The target is Elongation factor Tu from Neisseria elongata, and the sequence shown may be only one domain of it: MQCHIVWDKTWFAGKGRPCPNPVACTLYTQLHLPDGGWSVVPEFSDTPPALPSGESMAEKVYFLVESVPHELLQPGFAFNFMSGGHTVGRCTVIAPSHSG
The starting binder is a nanobody: QVQLVETGGGLVQAGGSLRLSCVASGGTSSIHTMGWFRQAPGKERDFVAGIILSIGSPYYQDSVKGRFTISRDNAKNTVYLQMNSLKPEDTAVYYCKAESYLDRGSPSDYAVWGRGTLVTVSS

Predicted complex (target, then binder):
């Protein structure tokens, strides 16, 4: 499953930084559920699709640990990208346009 | 304050078509994604289709892929759901959803929902 990420431009501007533009890398964030927080891993292609500044596309998104129901990461599922207890982006799970 | 209004619901026979519209108003320049969810009686609200507004990229739940098409008109702040080959299983209240850019790191109220429009597909 792919993941569309919209970064919080105001948050990063307040830190004197541009929004992230991840390429050929892996990030880590946390999803907070009633039963606990779980690590979510977006992986980024070395050739990501062209998107406006402040938006990114992870080619894969998954839970770091196997015990979490992976079916939660389905198309249309949205969650906050957390860093250090702060929301720094918004994630939406999508399917690839040619996967069926 | 973003507000969403859905139109186009109604009663249709199986195999028929409907076109839903969702018009967004207020603060619409902050919206990055719009989509449709549906809720049948006694069921949870399920994803149907979405579109990334900046690039016009649609994405679909597998059960509707090939039958439903989401599209946008950014000048009118409107998204459409063309529903073809409708089945009784498609009977639900259809809700429009919009996601807005985050402001100042506050996570609340990023998602906005319409009031819904009823689609009934009779056999």
């Amino acid at each position: 499953m792919q993941c569309h990420i919209v970064w919080d431009k105001t948050w990063f501007a307040g830190k004197g930084r541009p929004c992230p533009n991840p390429v050929a890398c892996t990030l880590y964030t946390q999803l907070h559920l009633p039963d606990g927080g779980w690590s979510v891993v977006p992986e980024f292609s070395d050739t990501p699709p062209a998107l406006p500044s402040g938006e990114s596309m992870a080619e894969k998104v998954y839970f770091l640990v196997e015990s979490v129901p992976h079916e939660l990461l389905q198309p249309g599922f949205a969650f906050n990208f957390m860093s250090g207890g702060h929301t720094v982006g918004r994630c939406t799970v999508i399917a690839p346009s040619h996967s069926g | 304050q973003v507000q969403l209004v859905e139109t186009g619901g109604g009663l249709v026979q199986a195999g028929g078509s409907l076109r839903l519209s969702c018009v967004a108003s207020g603060g619409t320049s902050s919206i990055h994604t719009m989509g449709w969810f549906r809720q049948a009686p006694g069921k949870e609200r399920d994803f149907v289709a979405g579109i990334i507004l900046s690039i016009g990229s649609p994405y679909y739940q597998d059960s509707v892929k090939g039958r439903f098409t989401i599209s946008r008109d950014n000048a009118k702040n409107t998204v459409y759901l063309q529903m073809n080959s409708l089945k009784p299983e498609d009977t639900a209240v259809y809700y429009c959803k919009a996601e807005s850019y985050l402001d100042r790191g506050s996570p609340s109220d990023y998602a906005v929902w319409g009031r819904g429009t009823l689609v009934t597909v009779s056999s």
Every structure and every statement about binding below was computed from a modelled interface, and none of it was measured.

Assessed with His32Arg, the binder was predicted to underperform the running best, which at this point was the starting design. Position 32, counting straight along the chain rather than by an antibody scheme, lies in the first CDR loop, where the histidine packed against the target's Val6. The arginine kept that contact and added a salt bridge to the target's Glu55, but it also came close to the target's Lys9, another positive charge. The binder's Tyr101 lost its hydrogen bond to Glu55 as well. The new salt bridge probably did not repay the repulsion and the lost bond. His32 stayed.

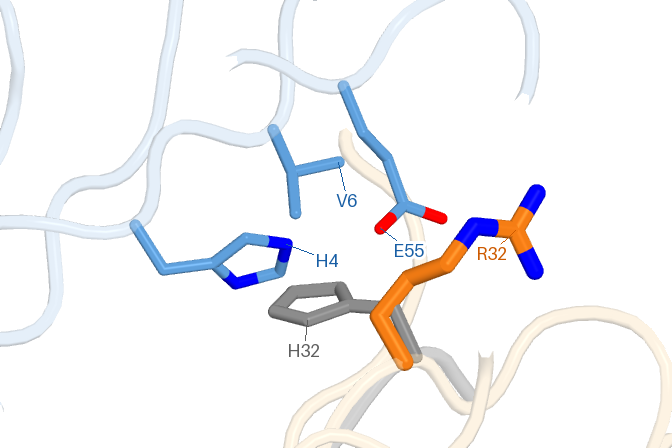
His32Arg, with the old side chain in gray, the new one in orange and the target's His4, Val6 and Glu55 in blue. In every panel, a dashed line is a polar contact in that particular model; the text goes by what most predictions agree on, which may be fewer bonds.

The Ile52Gly form of the binder was predicted to grip the target far less tightly. Ile52 sits in the second CDR loop, and in the running best its greasy side chain rested on the target's His4. Glycine has no side chain to put there. The model gave no dependable picture of the bound complex, so the new contacts cannot be read, but losing that hydrophobic surface is a likely reason for the large drop. Ile52 was kept.

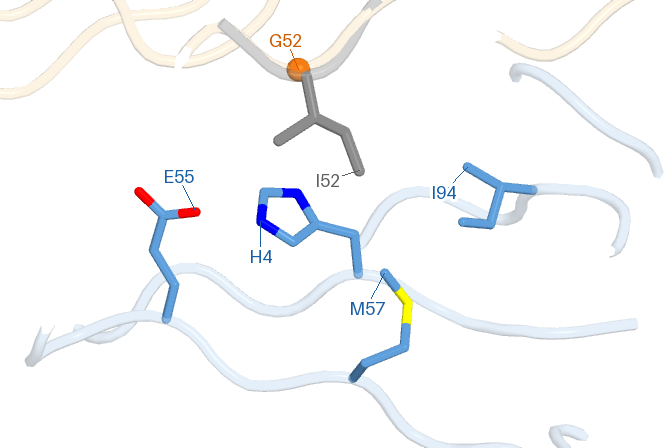
Ile52Gly, laid onto the earlier design's pose, near the target's His4, Glu55, Met57 and Ile94.

Predicted affinity for the Ile52Tyr/Glu99Val variant went down steeply. The first replacement put a large aromatic ring where Ile52 had packed on the target's His4. The second, in the third CDR loop, removed the negative charge with which Glu99 formed a salt bridge to the target's Arg90. Valine cannot form that bridge, which may have contributed. The two changes were made together, though, and no trustworthy pose came out of the modelling, so the loss cannot be divided between them. Neither was carried forward.

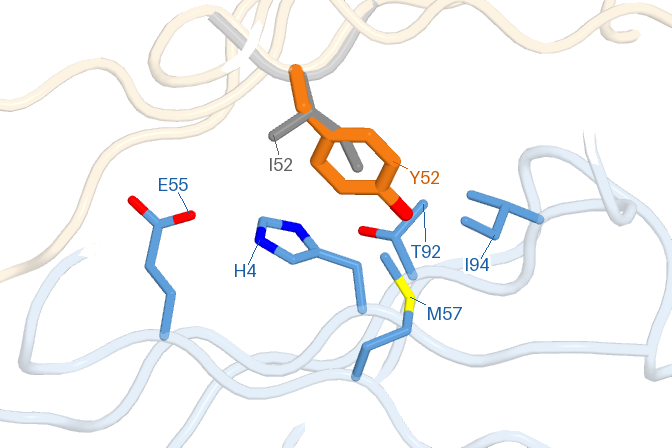
Ile52Tyr, laid onto the earlier design's pose, near the target's His4, Glu55, Met57, Thr92 and Ile94.

The sequence containing Leu102Phe was predicted to bind the target more tightly. Leu102, in the third CDR loop, had made no lasting contact with the target. The phenylalanine packed on the target's Trp7, Asp8, Thr87, Gly89 and Arg90, while the neighboring Tyr101 of the binder also came to rest on Glu55. A larger aromatic side chain offers more surface, which plausibly explains the gain. Phe102 joined the running best.

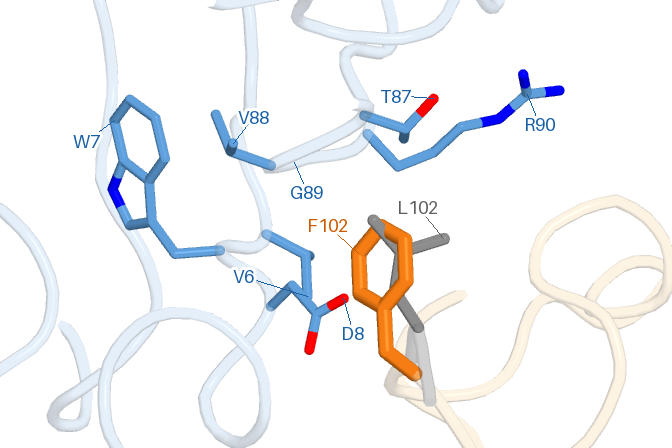
Leu102Phe, with the target's Val6, Trp7, Asp8, Thr87, Val88, Gly89 and Arg90.

With Thr33Asn introduced, the verdict for binding was a predicted improvement. Position 33 is in the first CDR loop, at the edge of the interface: the threonine only grazed the target's His4, and the asparagine only grazed His4 and Thr92. Elsewhere, the binder's Phe37 gained packing on Gly76 and its Lys97 no longer sat close to the like-charged Arg90. Against that, Tyr59 lost its contact with Thr92, and Tyr101 lost its packing on Glu55. Easing the repulsion at Arg90 may have helped, but the contacts are mixed and do not settle the cause. Asn33 was carried forward alongside Phe102.

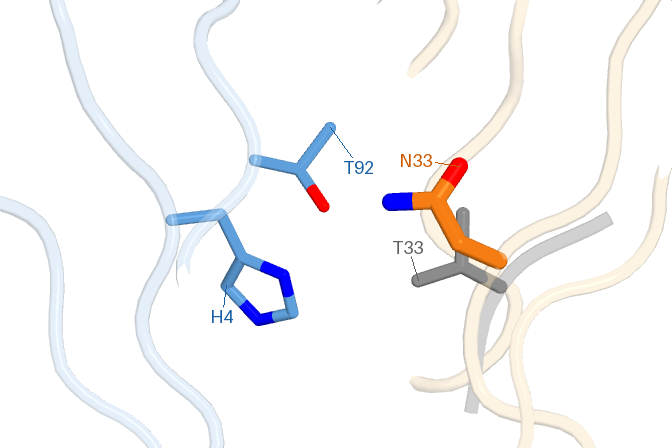
Thr33Asn, with the target's His4 and Thr92.

Assessed with His32Asp/Phe102Leu, the binder was predicted to fall far behind the running best. The first replacement exchanged the histidine resting on the target's Val6 for a small, negatively charged side chain. The second restored the leucine of the starting design, in place of a phenylalanine that packed on Asp8, Thr87 and Gly89. A charged group is a poor partner for a hydrophobic valine, which may be part of the story. With both positions altered and no reliable pose, this variant alone cannot say which mattered. His32 and Phe102 both remained.

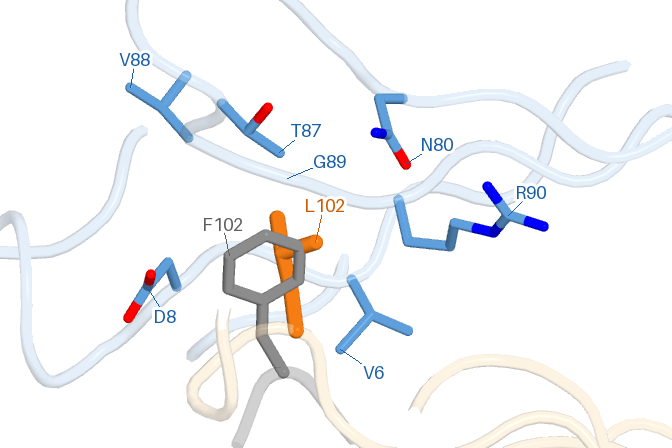
Phe102Leu, laid onto the earlier design's pose, near the target's Val6, Asp8, Asn80, Thr87, Val88, Gly89 and Arg90.

The Ala111Thr form of the binder was predicted to grip the target about as tightly as before. Ala111, late in the third CDR loop, had no steady contact with the target, whereas the threonine formed a hydrogen bond to Arg90. Other binder residues shifted too: His32 packed on Arg90, the Lys97 side chain bonded to the backbone of Gly76, and Tyr110 reached Asn80. On paper these are all gains, and the contacts do not explain why they brought no predicted benefit. The alanine was retained.

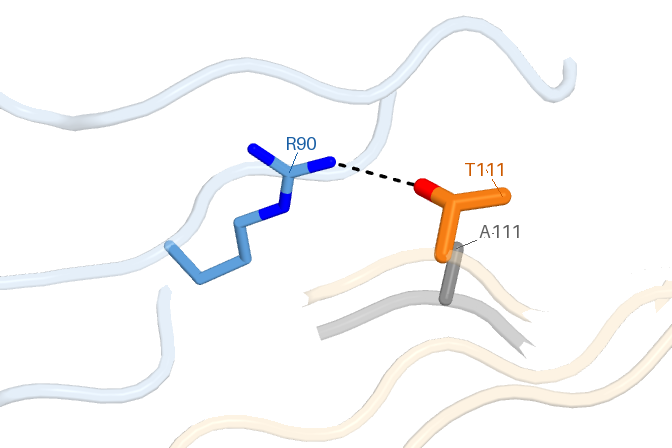
Ala111Thr, with the target's Arg90.

Predicted affinity for the Phe102Leu variant stayed about the same. This was the return to leucine on its own, with His32 left intact. The phenylalanine's packing on the target's Asp8, Thr87 and Gly89 disappeared, and the leucine made no steady contact in its place. The lost packing would suggest a penalty, yet none was predicted, and the contacts do not say why. The result does shed light on the earlier pairing with His32Asp: since leucine alone cost little here, the steep loss there more likely came from the aspartate, or from the two together. Phe102 stayed in the running best.

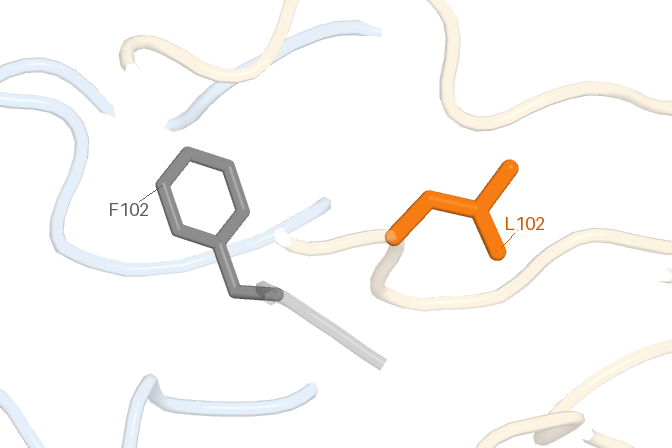
Phe102Leu, with the old binder laid onto the new pose and no target residue close enough to be drawn.

The sequence containing Ser54Arg was predicted to bind the target more loosely. Ser54, in the second CDR loop, packed on the target's Pro52 and formed a hydrogen bond to Glu55. The arginine still packed on Pro52 and exchanged the hydrogen bond for a salt bridge to Glu55, but its positive charge also lay close to the target's Lys9. As with arginine at position 32, repulsion from that lysine may have outweighed the attraction to the glutamate. Ser54 was kept.

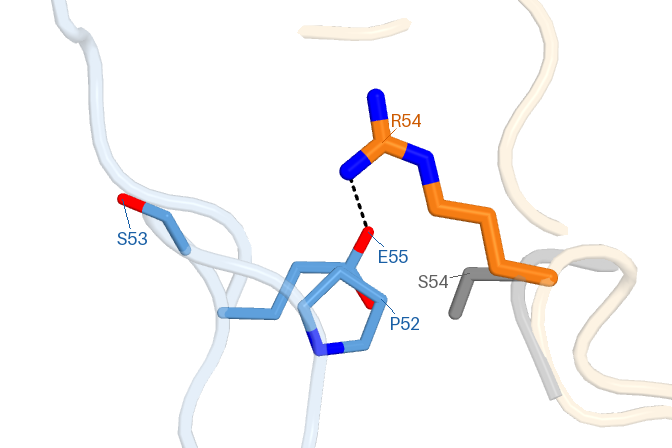
Ser54Arg, with the target's Pro52, Ser53 and Glu55.

With Ser54Lys introduced, the verdict for binding was a large predicted impairment. The lysine held on to the packing against the target's Pro52 but lost the serine's hydrogen bond to Glu55 and formed no salt bridge in exchange. The binder's Tyr110 gained a contact with Asn80, which evidently did not make up the difference. Taken with the arginine result, this suggests that a long, positively charged side chain suits this spot less well than a small polar one, particularly when it leaves Glu55 without a partner. Ser54 stayed again.

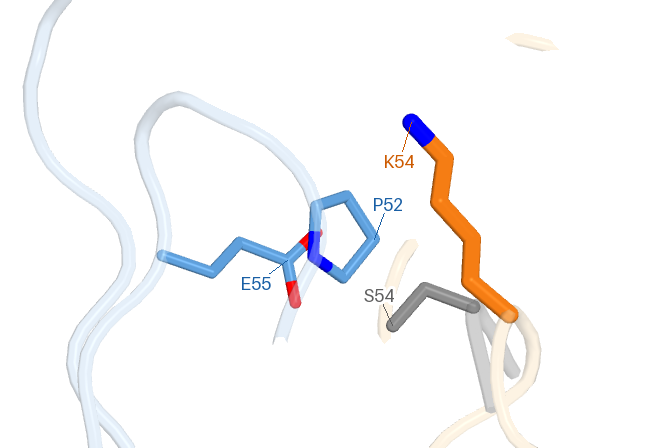
Ser54Lys, with the target's Pro52 and Glu55.

Assessed with Tyr110Phe, the binder was predicted to underperform the running best. Tyr110, in the third CDR loop, packed on the target's Arg90. Phenylalanine kept that contact and added packing on Asn80, so the loss cannot be put down to missing contact. The two side chains differ only by the tyrosine's hydroxyl group, which makes its polarity the natural suspect, although no bond from that group to the target was seen. Tyr110 was retained.

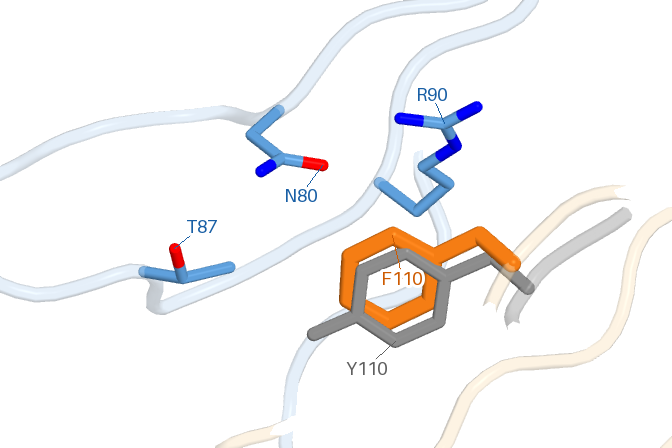
Tyr110Phe, with the target's Asn80, Thr87 and Arg90.

The Ile55Val/Tyr59Asp form of the binder was predicted to grip the target far less tightly. Both positions belong to the second CDR region. Ile55 packed on the target's Leu51, and valine is a slightly smaller side chain of the same greasy kind. Tyr59 packed on Ile94, and aspartate replaces its broad ring with a short, charged group. The second change is chemically the more drastic, but the pair was tested together and no dependable pose emerged, so the blame cannot be assigned from this variant. Ile55 and Tyr59 were both kept.

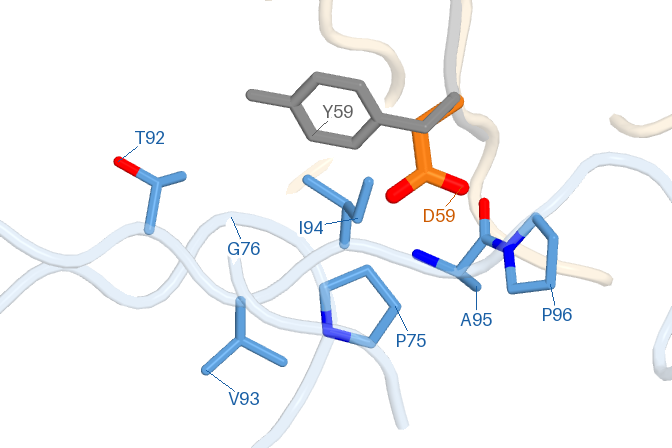
Tyr59Asp, laid onto the earlier design's pose, near the target's Pro75, Gly76, Thr92, Val93, Ile94, Ala95 and Pro96.

Predicted affinity for the His32Arg variant went down. This was the same replacement as in the first trial, now made in a binder carrying Asn33 and Phe102. The arginine again packed on the target's Val6 and formed a salt bridge to Glu55, this time also packing on that glutamate, and again it sat near Lys9. The altered surroundings did not rescue it, which fits the idea that a positive charge so close to the lysine is costly. His32 remained.

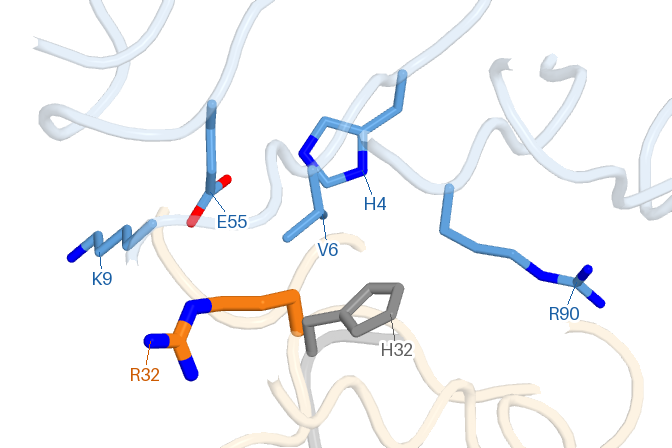
His32Arg in the updated binder, with the target's His4, Val6, Lys9, Glu55 and Arg90.

The sequence containing His32Asp/Tyr110Asp was predicted to bind the target much more loosely. One aspartate replaced the histidine that packed on the target's Val6, and the other replaced the tyrosine that packed on Arg90. A negative charge near Arg90 might look attractive, but aspartate is short and lacks the aromatic surface that tyrosine offered. No trustworthy pose was obtained, and the two effects cannot be separated. Both original residues were kept.

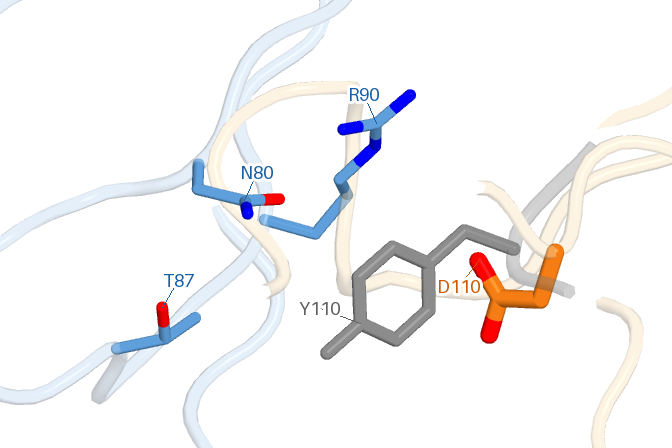
Tyr110Asp, laid onto the earlier design's pose, near the target's Asn80, Thr87 and Arg90.

With Gly56Asp/Phe102Leu introduced, the verdict for binding was a predicted improvement. Position 56 is in the second CDR loop, and neither the glycine nor the aspartate made steady contact with the target. At position 102, the phenylalanine had packed on Asp8, Thr87 and Gly89, and the leucine now packed on Asp8, Gly89 and Arg90. The binder's Lys97 was once more close to Arg90, an unfavorable pairing. Because Phe102Leu alone had changed little, the gain probably depended on Asp56, either by itself or in combination, but the contacts do not show how. Asp56 and Leu102 both entered the running best, beside Asn33.

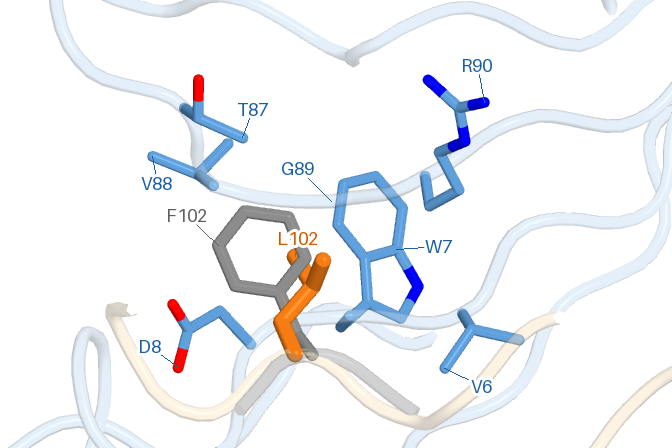
Phe102Leu from the paired variant, with the target's Val6, Trp7, Asp8, Thr87, Val88, Gly89 and Arg90.

Assessed with Tyr59Leu, the binder was predicted to fall far behind the running best. Tyr59 packed on the target's Ile94. Leucine is also hydrophobic, but it is smaller and has no aromatic ring, and the modelling gave no reliable pose for it. Greasiness alone therefore seems not to be enough here, and the tyrosine's size, ring or hydroxyl appears to matter. The result also makes it more plausible that Tyr59Asp did much of the damage in the earlier pair. Tyr59 was kept.

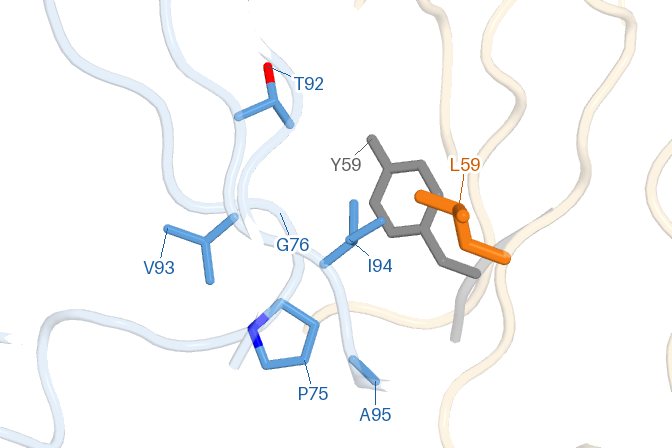
Tyr59Leu, with the target's Pro75, Gly76, Thr92, Val93, Ile94 and Ala95.

The Ser108Asp form of the binder was predicted to grip the target about as tightly as before. Position 108 is in the third CDR loop, and neither the serine nor the aspartate made a steady contact with the target. A side chain that does not touch the partner often has little influence on binding, and that is the simplest reading here. The serine was retained.

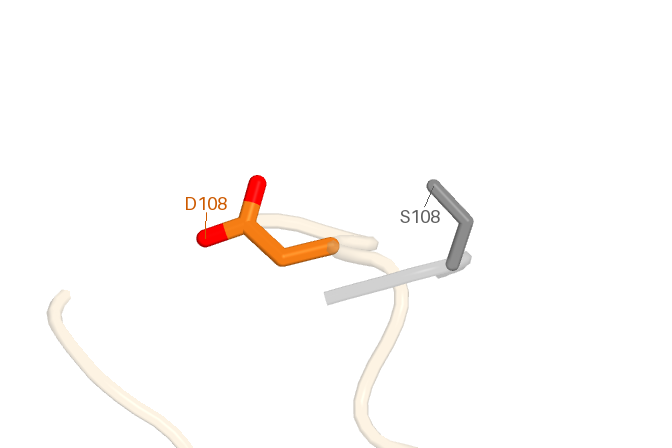
Ser108Asp, with the old binder laid onto the new pose and no target residue close enough to be drawn.

Predicted affinity for the His32Arg variant went down, now with Asn33, Asp56 and Leu102 in the background. The arginine made the familiar set of contacts: packing on the target's Val6, a salt bridge to Glu55 and an uncomfortable approach to Lys9. Tyr101 again lost its hydrogen bond to Glu55, and Leu102 lost its packing on Asp8 and Gly89. One new salt bridge seems a poor trade for that repulsion and those losses. His32 was kept.

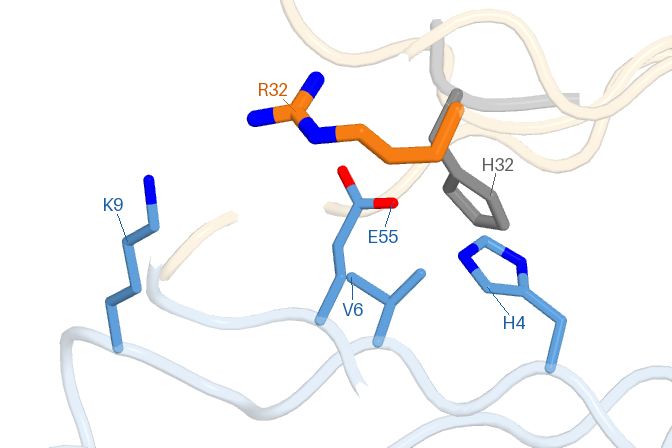
His32Arg in the binder carrying Asp56 and Leu102, with the target's His4, Val6, Lys9 and Glu55.

The overall best was therefore the variant that brought in Gly56Asp/Phe102Leu. It differs from the starting design only by Thr33Asn and Gly56Asp, since position 102 had returned to its original leucine. It was predicted to bind far better than the start, with moderate confidence in its modelled interface.
The final binder: QVQLVETGGGLVQAGGSLRLSCVASGGTSSIHNMGWFRQAPGKERDFVAGIILSIDSPYYQDSVKGRFTISRDNAKNTVYLQMNSLKPEDTAVYYCKAESYLDRGSPSDYAVWGRGTLVTVSS

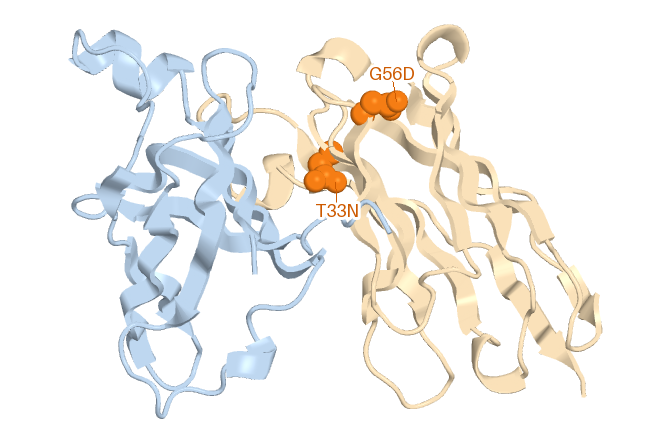
The whole final complex, with the target in pale blue, the binder in pale orange and the side chains that differ from the start as orange spheres.

What the predictions favor for this target is a mostly hydrophobic and aromatic surface with a few well-placed polar groups. In the second CDR region, position 52 wants a greasy side chain such as isoleucine against His4 and Ile94, and glycine there was very costly. Position 59 wants tyrosine against Ile94, and leucine was no substitute. Position 54 favors a small polar serine that can rest on Pro52 and bond to Glu55, while arginine and especially lysine did worse. Ile55 packs on Leu51, but its importance was never tested alone.

In the first CDR loop, position 32 favors histidine against Val6. Arginine lost ground every time it was tried, despite its salt bridge to Glu55, and aspartate appeared only in pairs that fared very badly. Asparagine at 33 helped, for reasons the contacts leave open.

In the third CDR loop, position 110 favors tyrosine over phenylalanine. Position 102 accepts either leucine or phenylalanine, and which is better seems to depend on the rest of the binder. Glu99 pairs with Arg90 and is sensibly kept, though its removal was tested only alongside another change. Tyr101 packs on Val6 and bonds to Glu55, and it was never replaced.

The main things to avoid are added positive charge near Lys9, and the loss of hydrophobic or aromatic surface over His4 and Ile94. New contacts are no guarantee either: threonine at 111 gained a hydrogen bond without a predicted benefit, while aspartate at 56 touched nothing steadily yet was part of an improvement.